# Mutating a minibinder against a Kyrpidia serine protease

A lone tryptophan sits among the mostly helical residues of this binding site. The target is a serine protease from Kyrpidia, or possibly one domain of it, and the binder is an 80-residue miniprotein. Nothing here is measured in a lab: structures and outcomes alike are computed.

Target sequence: MRCWADIRGDIVVFTLEETSSGQVQPRPPVSPEVSRAMPGRSGVLIHAVGGVGLNQIGGCIDVLNIHAYVKQIDVPRLAYVATDVRQLTAFMRVAKAWGLHGRASYFNHMADALEHLGGSSVRAVMTA

Starting binder: GFLNTSPEEEKFIYEMFKEFFDELDKIKNPTREEVLKIVEKVIEKIEKSPYDLEFLKIQLYAFVPDPDDEEEMLKKVFGQ

Predicted complex (target, then binder):
């Protein structure tokens, strides 16, 4: 299980992904460049790849850390991406519990989430 | 990380998730009621601990299935 962050325009993107070993690995630190750029962003996107995330201890710990960050910076928009309806539902319940549901949106495709959050050079795609 | 937790608190958080998943794995296709019972058991341990971990309790409750939440997700995202 691993988690990393990168910057795409005015959006911070967190990616959660299972490692081939299936073991919890030491997470690489968020780079100093990304850490310095995180405050003041207009959106956060959480992408759970391959049906992992809240179904593993490492994913649960990553999600706690991500949501602490989201609450700390008071980001106006939040999006979740996962292809598994149970994962997206679990993310929605987490968002509700953190009081973030009112600014959260849920998608099964990355492109739709990016379009929703930024509207930057991504082509328009209808969202649910 | 973004949590302000000590190494002892981090270990405890890991142990509480481990207990939750270990109990859950004993049940094939657990019902909402069965999941809720496991969550309440782990919550009780957290409340008896010396740690102030409200965020951990919040996330544990999020694991309890809710048919209304699943219906909403199906409508919003999967073309209900």
């Amino acid at each position: 299980m691993r988690c990393w962050a990168d910057i795409r325009g005015d959006i911070v993107v967190f990616t959660l992904e299972e490692t081939s070993s299936g073991q919890v690995q030491p997470r690489p630190p968020v780079s100093p460049e990304v850490s310095r750029a995180m405050p003041g962003r207009s959106g956060v996107l959480i992408h759970a790849v391959g049906g992992v995330g809240l179904n593993q201890i490492g994913g649960c710990i990553d999600v706690l850390n991500i949501h602490a960050y989201v609450k700390q910076i008071d980001v106006p928009r939040l999006a979740y991406v996962a292809t598994d309806v149970r994962q997206l539902t679990a993310f929605m319940r987490v968002a509700k519990a953190w009081g973030l549901h009112g600014r959260a949106s849920y998608f099964n495709h990355m492109a739709d989430a990016l379009e929703h959050l930024g509207g930057s050079s991504v082509r328009a795609v209808m969202t649910a | 990380g973004f949590l302000n937790t000590s190494p002892e608190e981090e270990k405890f958080i890991y142990e509480m998730f481990k207990e939750f998943f270990d109990e859950l794995d004993k049940i094939k296709n657990p019902t909402r009621e069965e999941v809720l019972k496991i969550v309440e058991k782990v919550i009780e341990k957290i409340e008896k601990s010396p740690y102030d971990l409200e965020f951990l309790k919040i996330q544990l409750y999020a694991f309890v299935p809710d048919p209304d939440d699943e219906e909403e997700m199906l409508k919003k995202v999967f073309g209900q």

Each variant is built on, and compared with, the best design so far.

## K76→Y

Binder K76, in helix 4, has no steady target contact. Does K76→Y make a better binder?

Prediction: No, it is about the same, and the mutation is dropped. The tyrosine lies against target Y106, but binder hydrogen bonds to target N65 and C60 disappear, perhaps offsetting the gain.

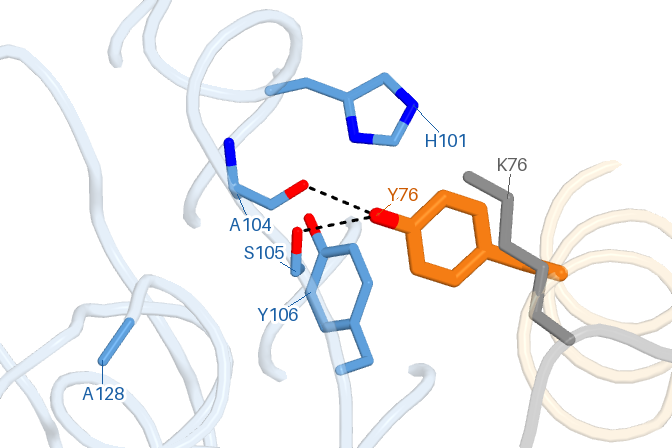
K76→Y near target H101 and Y106, with the old side chain gray, the new one orange and target residues blue. Only one of the repeated predictions is pictured each time, with dashes for its possible hydrogen bonds; only those that persist from model to model count as bonds in the text.

## F17→I

Binder F17, in helix 1, rests on target I57, C60, I61 and L64. How would you characterise binding after F17→I?

Prediction: Impaired, so F17 stays. Isoleucine keeps the other partners but misses target L64. A shorter, branched side chain probably covers this hydrophobic patch less well than a ring.

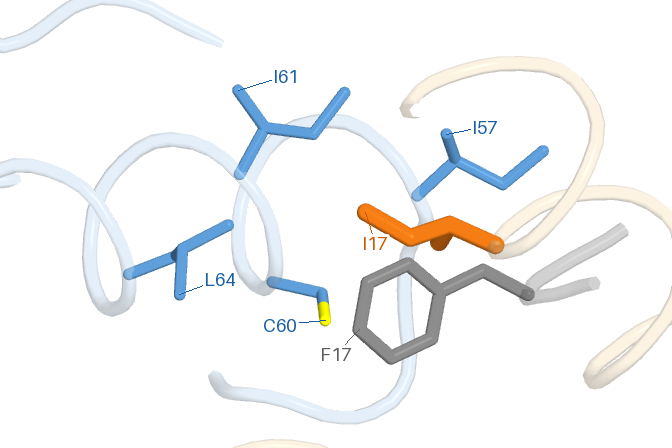
F17→I with target I57, C60, I61 and L64.

## L74→F + F78→Y

In binder helix 4, L74 touches target V85, while F78 meets target T83, V85, L88 and N108. True or false: L74→F + F78→Y strengthens binding?

Prediction: False; binding is essentially unchanged, and neither is kept. F74 has no steady partner and Y78 retains only target V85. Binder E72 and K76 pick up target H101 and Y106, which may compensate.

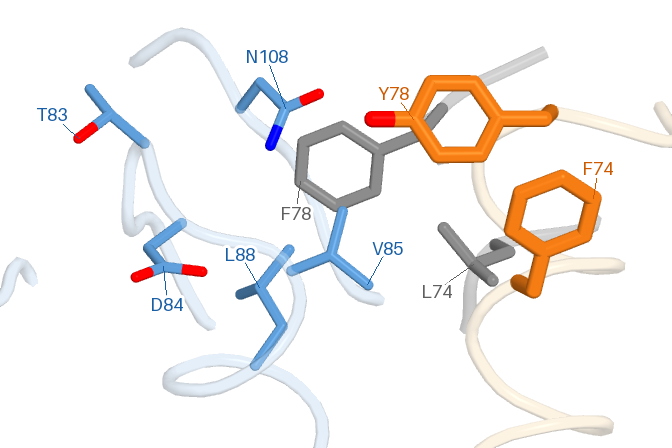
L74→F + F78→Y with target T83, V85, L88 and N108.

## E70→P

Binder E70, in helix 4, leans on target T89. Suppose E70→P were present: would the binder be poorer?

Prediction: Yes, poorer, so E70 stays. The contact vanishes and the binder shifts on the target. Proline removes both a negative charge and a backbone hydrogen-bond donor, and either could matter.

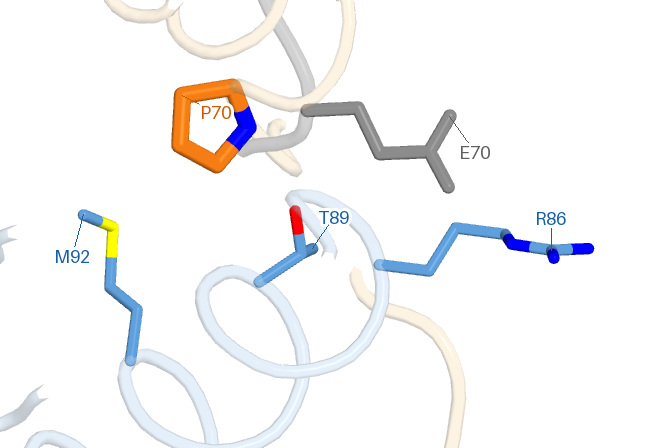
E70→P with target R86, T89 and M92.

## F55→W

Binder F55, in helix 3, sits against target L64 and the site's tryptophan, W98. Does F55→W improve the binder?

Prediction: No, it is far worse and is discarded. The new ring keeps the same partners, but binder Y14 and F17 lose target I57. The extra bulk may disturb how the neighbouring helix settles.

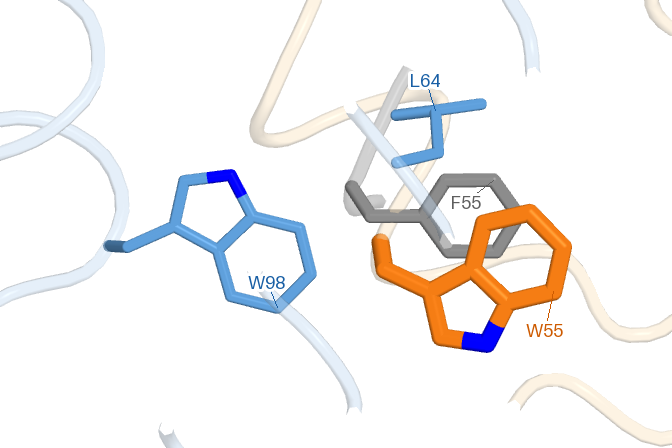
F55→W with target L64 and W98.

## V64→T

Binder V64, in a loop, hydrogen-bonds through its backbone to target R93. What is the binding outcome of V64→T?

Prediction: Essentially unchanged, and V64 stays. Threonine preserves the bond, as expected when the backbone supplies it and the side chains are similar in shape.

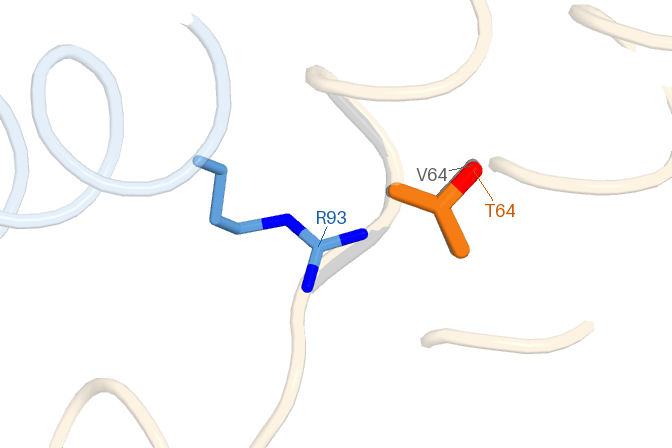
V64→T with target R93.

## F21→K + E70→L

Binder F21, in helix 1, covers target N55, I57 and C60, and binder E70 touches target T89. True or false: F21→K + E70→L tightens binding?

Prediction: False; binding weakens, and both are rejected. K21 finds no steady partner, and L70 only grazes target V85 and T89. Losing the ring or the acid could be responsible.

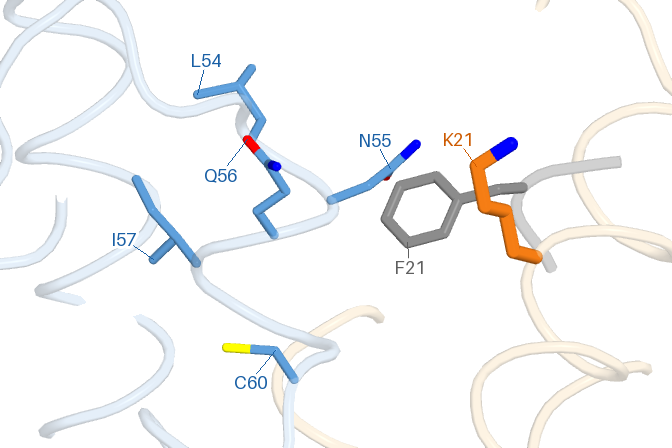
F21→K with target N55, I57 and C60.

## I58→V

Binder I58, in helix 3, nestles against target A97 and W98. With I58→V, would the binder be poorer?

Prediction: No, about as good, though the mutation is not adopted. Valine reaches the same residues, suggesting that isoleucine's extra carbon is dispensable.

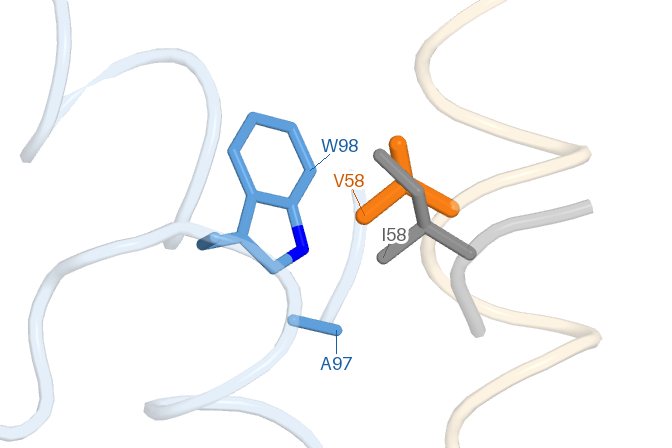
I58→V with target A97 and W98.

## I13→A + E70→S

Binder I13, in helix 1, only brushes target L64, while binder E70 meets target T89. Does I13→A + E70→S make a better binder?

Prediction: No, a far worse one, and neither is kept. Both small residues lack steady target contacts, and binder hydrogen bonds to target C60 and R93 go. Alanine might loosen the binder's own core, but its effect cannot be separated from the loss of E70.

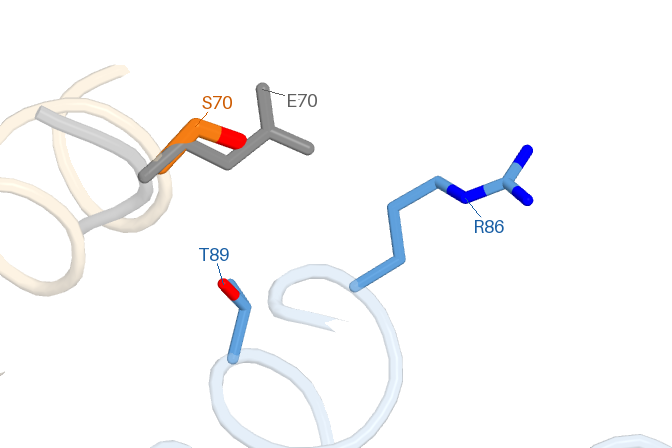
E70→S with target R86 and T89.

## Y14→G

Binder Y14, in helix 1, lies on target I57. How does binding fare with Y14→G?

Prediction: It is about the same, and Y14 stays. Glycine makes no steady contact, but binder L3 and I13 move onto target I61. The interface seems able to rearrange around the missing ring.

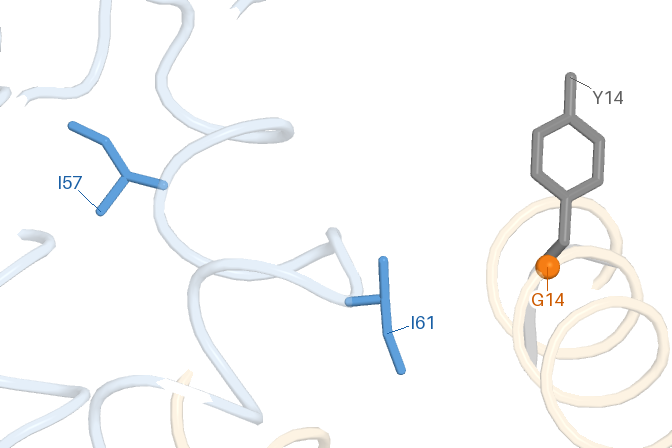
Y14→G with target I57 and I61.

## F63→Y

Binder F63, in helix 3, contacts target L54 and C60. True or false: F63→Y strengthens binding?

Prediction: False; binding gets weaker, so the mutation is dropped. Tyrosine hydrogen-bonds to the backbone of target N55 and G59, while binder Y14 and F17 lose target I57. Fitting a hydroxyl onto the end of a rigid ring may cost more than its bonds return.

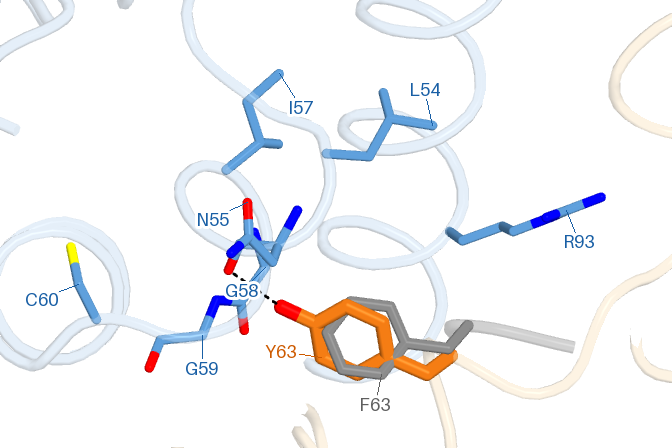
F63→Y with target L54, N55, G59 and C60.

## G1→M + F17→L

Binder G1, at the chain's start, skims target N65, and binder F17 spans target I57, C60, I61 and L64. Suppose G1→M + F17→L were present: would binding suffer?

Prediction: Yes, and both are rejected. M1 still only skims target N65, while L17 keeps just target I57 and C60. The result echoes F17→I and hints at a preference for the ring, although methionine could contribute.

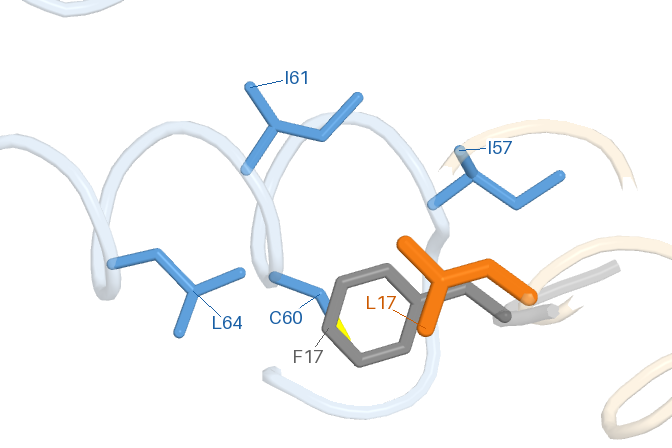
F17→L with target I57, C60, I61 and L64.

## Y14→L

Binder Y14 has target I57 as its partner. Does Y14→L give a better binder?

Prediction: No, much the same one, so Y14 remains. Leucine has no steady target contact. As with glycine, the tyrosine appears to be replaceable.

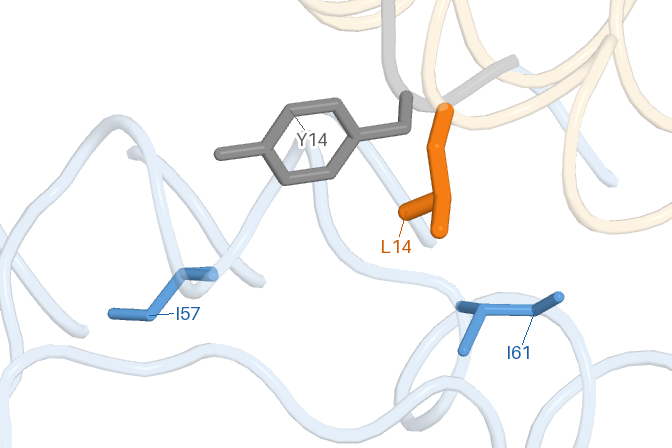
Y14→L with target I57 and I61.

## E70→R

Binder E70 rests against target T89. How would you characterise binding after E70→R?

Prediction: Greatly impaired, and E70 stays. Arginine makes no steady contact, and the binder shifts position. Every replacement of E70 so far accompanies a decline, plausibly because an acid suits the neighbourhood of target R86 and R93, where a positive charge would be repelled.

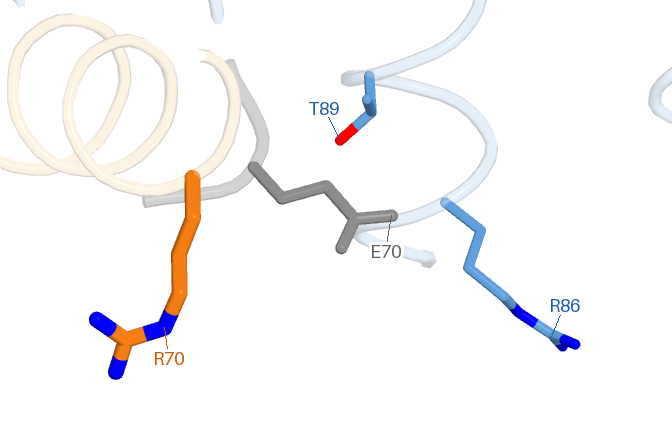
E70→R with target R86 and T89.

## F55→Q

Binder F55 presses on target L64 and W98. True or false: F55→Q strengthens binding?

Prediction: True, binding improves, and this becomes the best design so far. Glutamine touches target A68 and W98, and binder Q59 gains a hydrogen bond to that tryptophan, although the backbone bonds from binder F2 and L3 to target N65 are lost. Taken with F55→W, this suggests a crowded spot that suits a slim, flexible side chain.

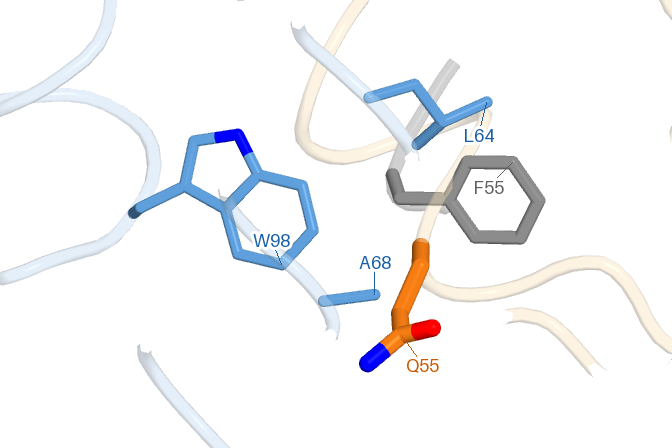
F55→Q with target L64, A68 and W98.

## F2→D + M73→F

In the design carrying Q55, binder F2 in the opening loop touches target P29, V30 and Y69. Binder M73, in helix 4, meets target L88, M92 and Y106. Would F2→D + M73→F make a poorer binder?

Prediction: Yes, a far poorer one, and neither is kept. D2 has no steady partner, whereas F73 holds the methionine's contacts and adds target T89. A charge probably suits the first hydrophobic patch badly, but the new ring could also crowd the second.

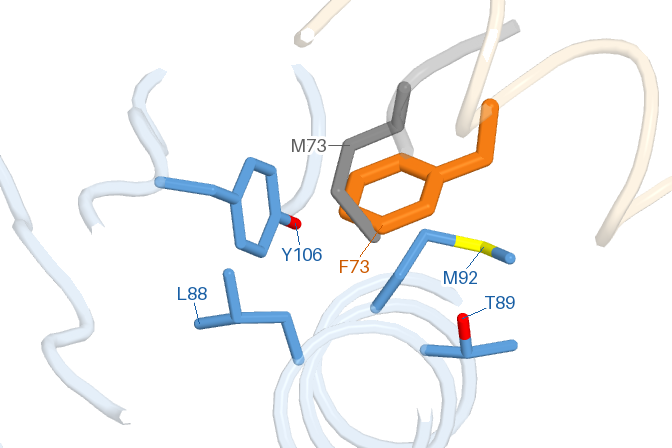
M73→F with target L88, T89, M92 and Y106.

## G1→S + T5→R

Binder G1 and T5, both in the opening loop, have no steady target contact at this stage. Does G1→S + T5→R make a better binder?

Prediction: Yes, and both join Q55 in the best design so far. S1 remains unengaged, while R5 hydrogen-bonds to target N65 and binder D69 gains a salt bridge to target R93. Arginine's long reach may anchor the loop, though the mutations are not tested separately. Binder E70 loses target T89 here, so that contact alone is unlikely to explain the earlier results at position 70.

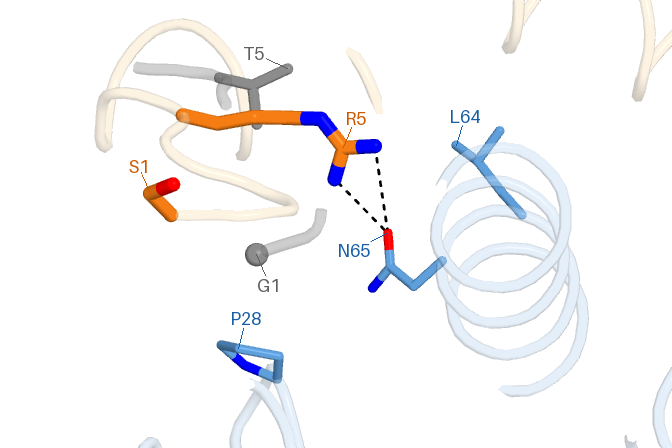
G1→S + T5→R with target P28, L64 and N65.

## I58→L + P65→G

Binder I58 sits on target A97 and W98, and binder P65, in a loop, grazes target R93. What is the binding outcome of I58→L + P65→G?

Prediction: Essentially unchanged, and neither is adopted. L58 makes only faint contact with the same partners, and G65 still grazes target R93. As with valine, the exact shape at position 58 seems to matter little.

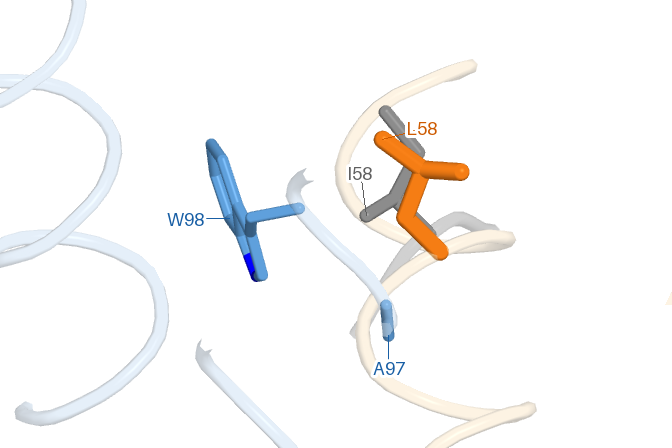
I58→L with target A97 and W98.

## F63→Q

Binder F63 now touches only target C60. True or false: F63→Q strengthens binding?

Prediction: True, binding improves, and the mutation is kept. Glutamine hydrogen-bonds to the backbone of target L54, and binder A62 regains its backbone bond to target R93, although the salt bridge from binder D69 to that arginine goes. Tyrosine also finds target backbone yet fares worse, so glutamine's advantage may lie in bonding without a bulky ring.

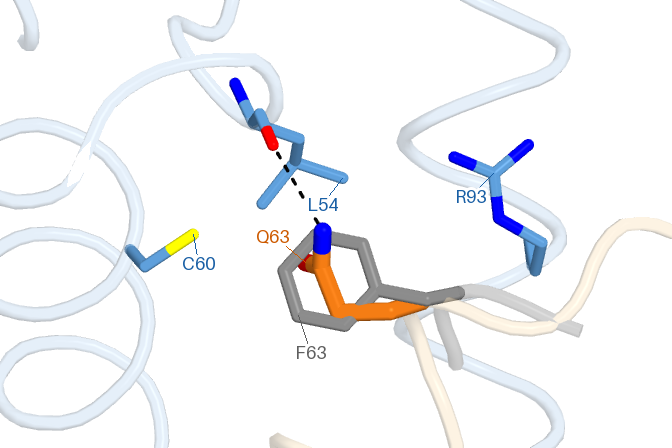
F63→Q with target L54, C60 and R93.

## The final design

The best design overall carries G1→S + T5→R + F55→Q + F63→Q. It is predicted to bind far better than the starting design, with a confidently modelled interface.

Final binder: SFLNRSPEEEKFIYEMFKEFFDELDKIKNPTREEVLKIVEKVIEKIEKSPYDLEQLKIQLYAQVPDPDDEEEMLKKVFGQ

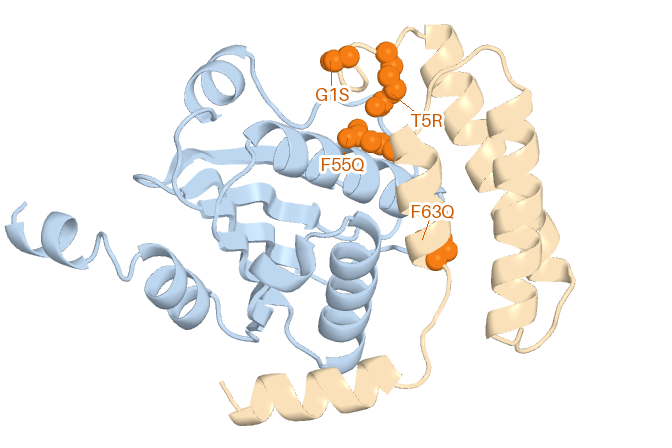
The final complex, with the target pale blue, the binder pale orange and side chains that differ from the start as orange spheres.

## What this target wants

The predictions favor hydrophobic cover on two patches. Binder F17 and F21 lie over the first, around target I57, C60 and I61, with the clearest case for a ring at position 17. Binder M73, L74 and V77 cover the second, around target V85, L88 and M92. Binder F2 and L3 add nonpolar contact near target A68.

Between the patches, the predictions favor slim polar side chains: Q55 and Q59 beside target W98, and Q63 at the backbone of target L54. They also favor R5, gained together with S1, reaching target N65, and an acid at binder position 70. Binder D69 and E72 pair with target K96, though neither is mutated here. Binder positions 14, 58, 64 and 76 appear tolerant.

The predictions argue against tryptophan at binder position 55, tyrosine at 63, aliphatic replacements at 17, and proline or arginine at 70. Lysine at 21 and aspartate at 2 are also suspect, though each appears only alongside another mutation.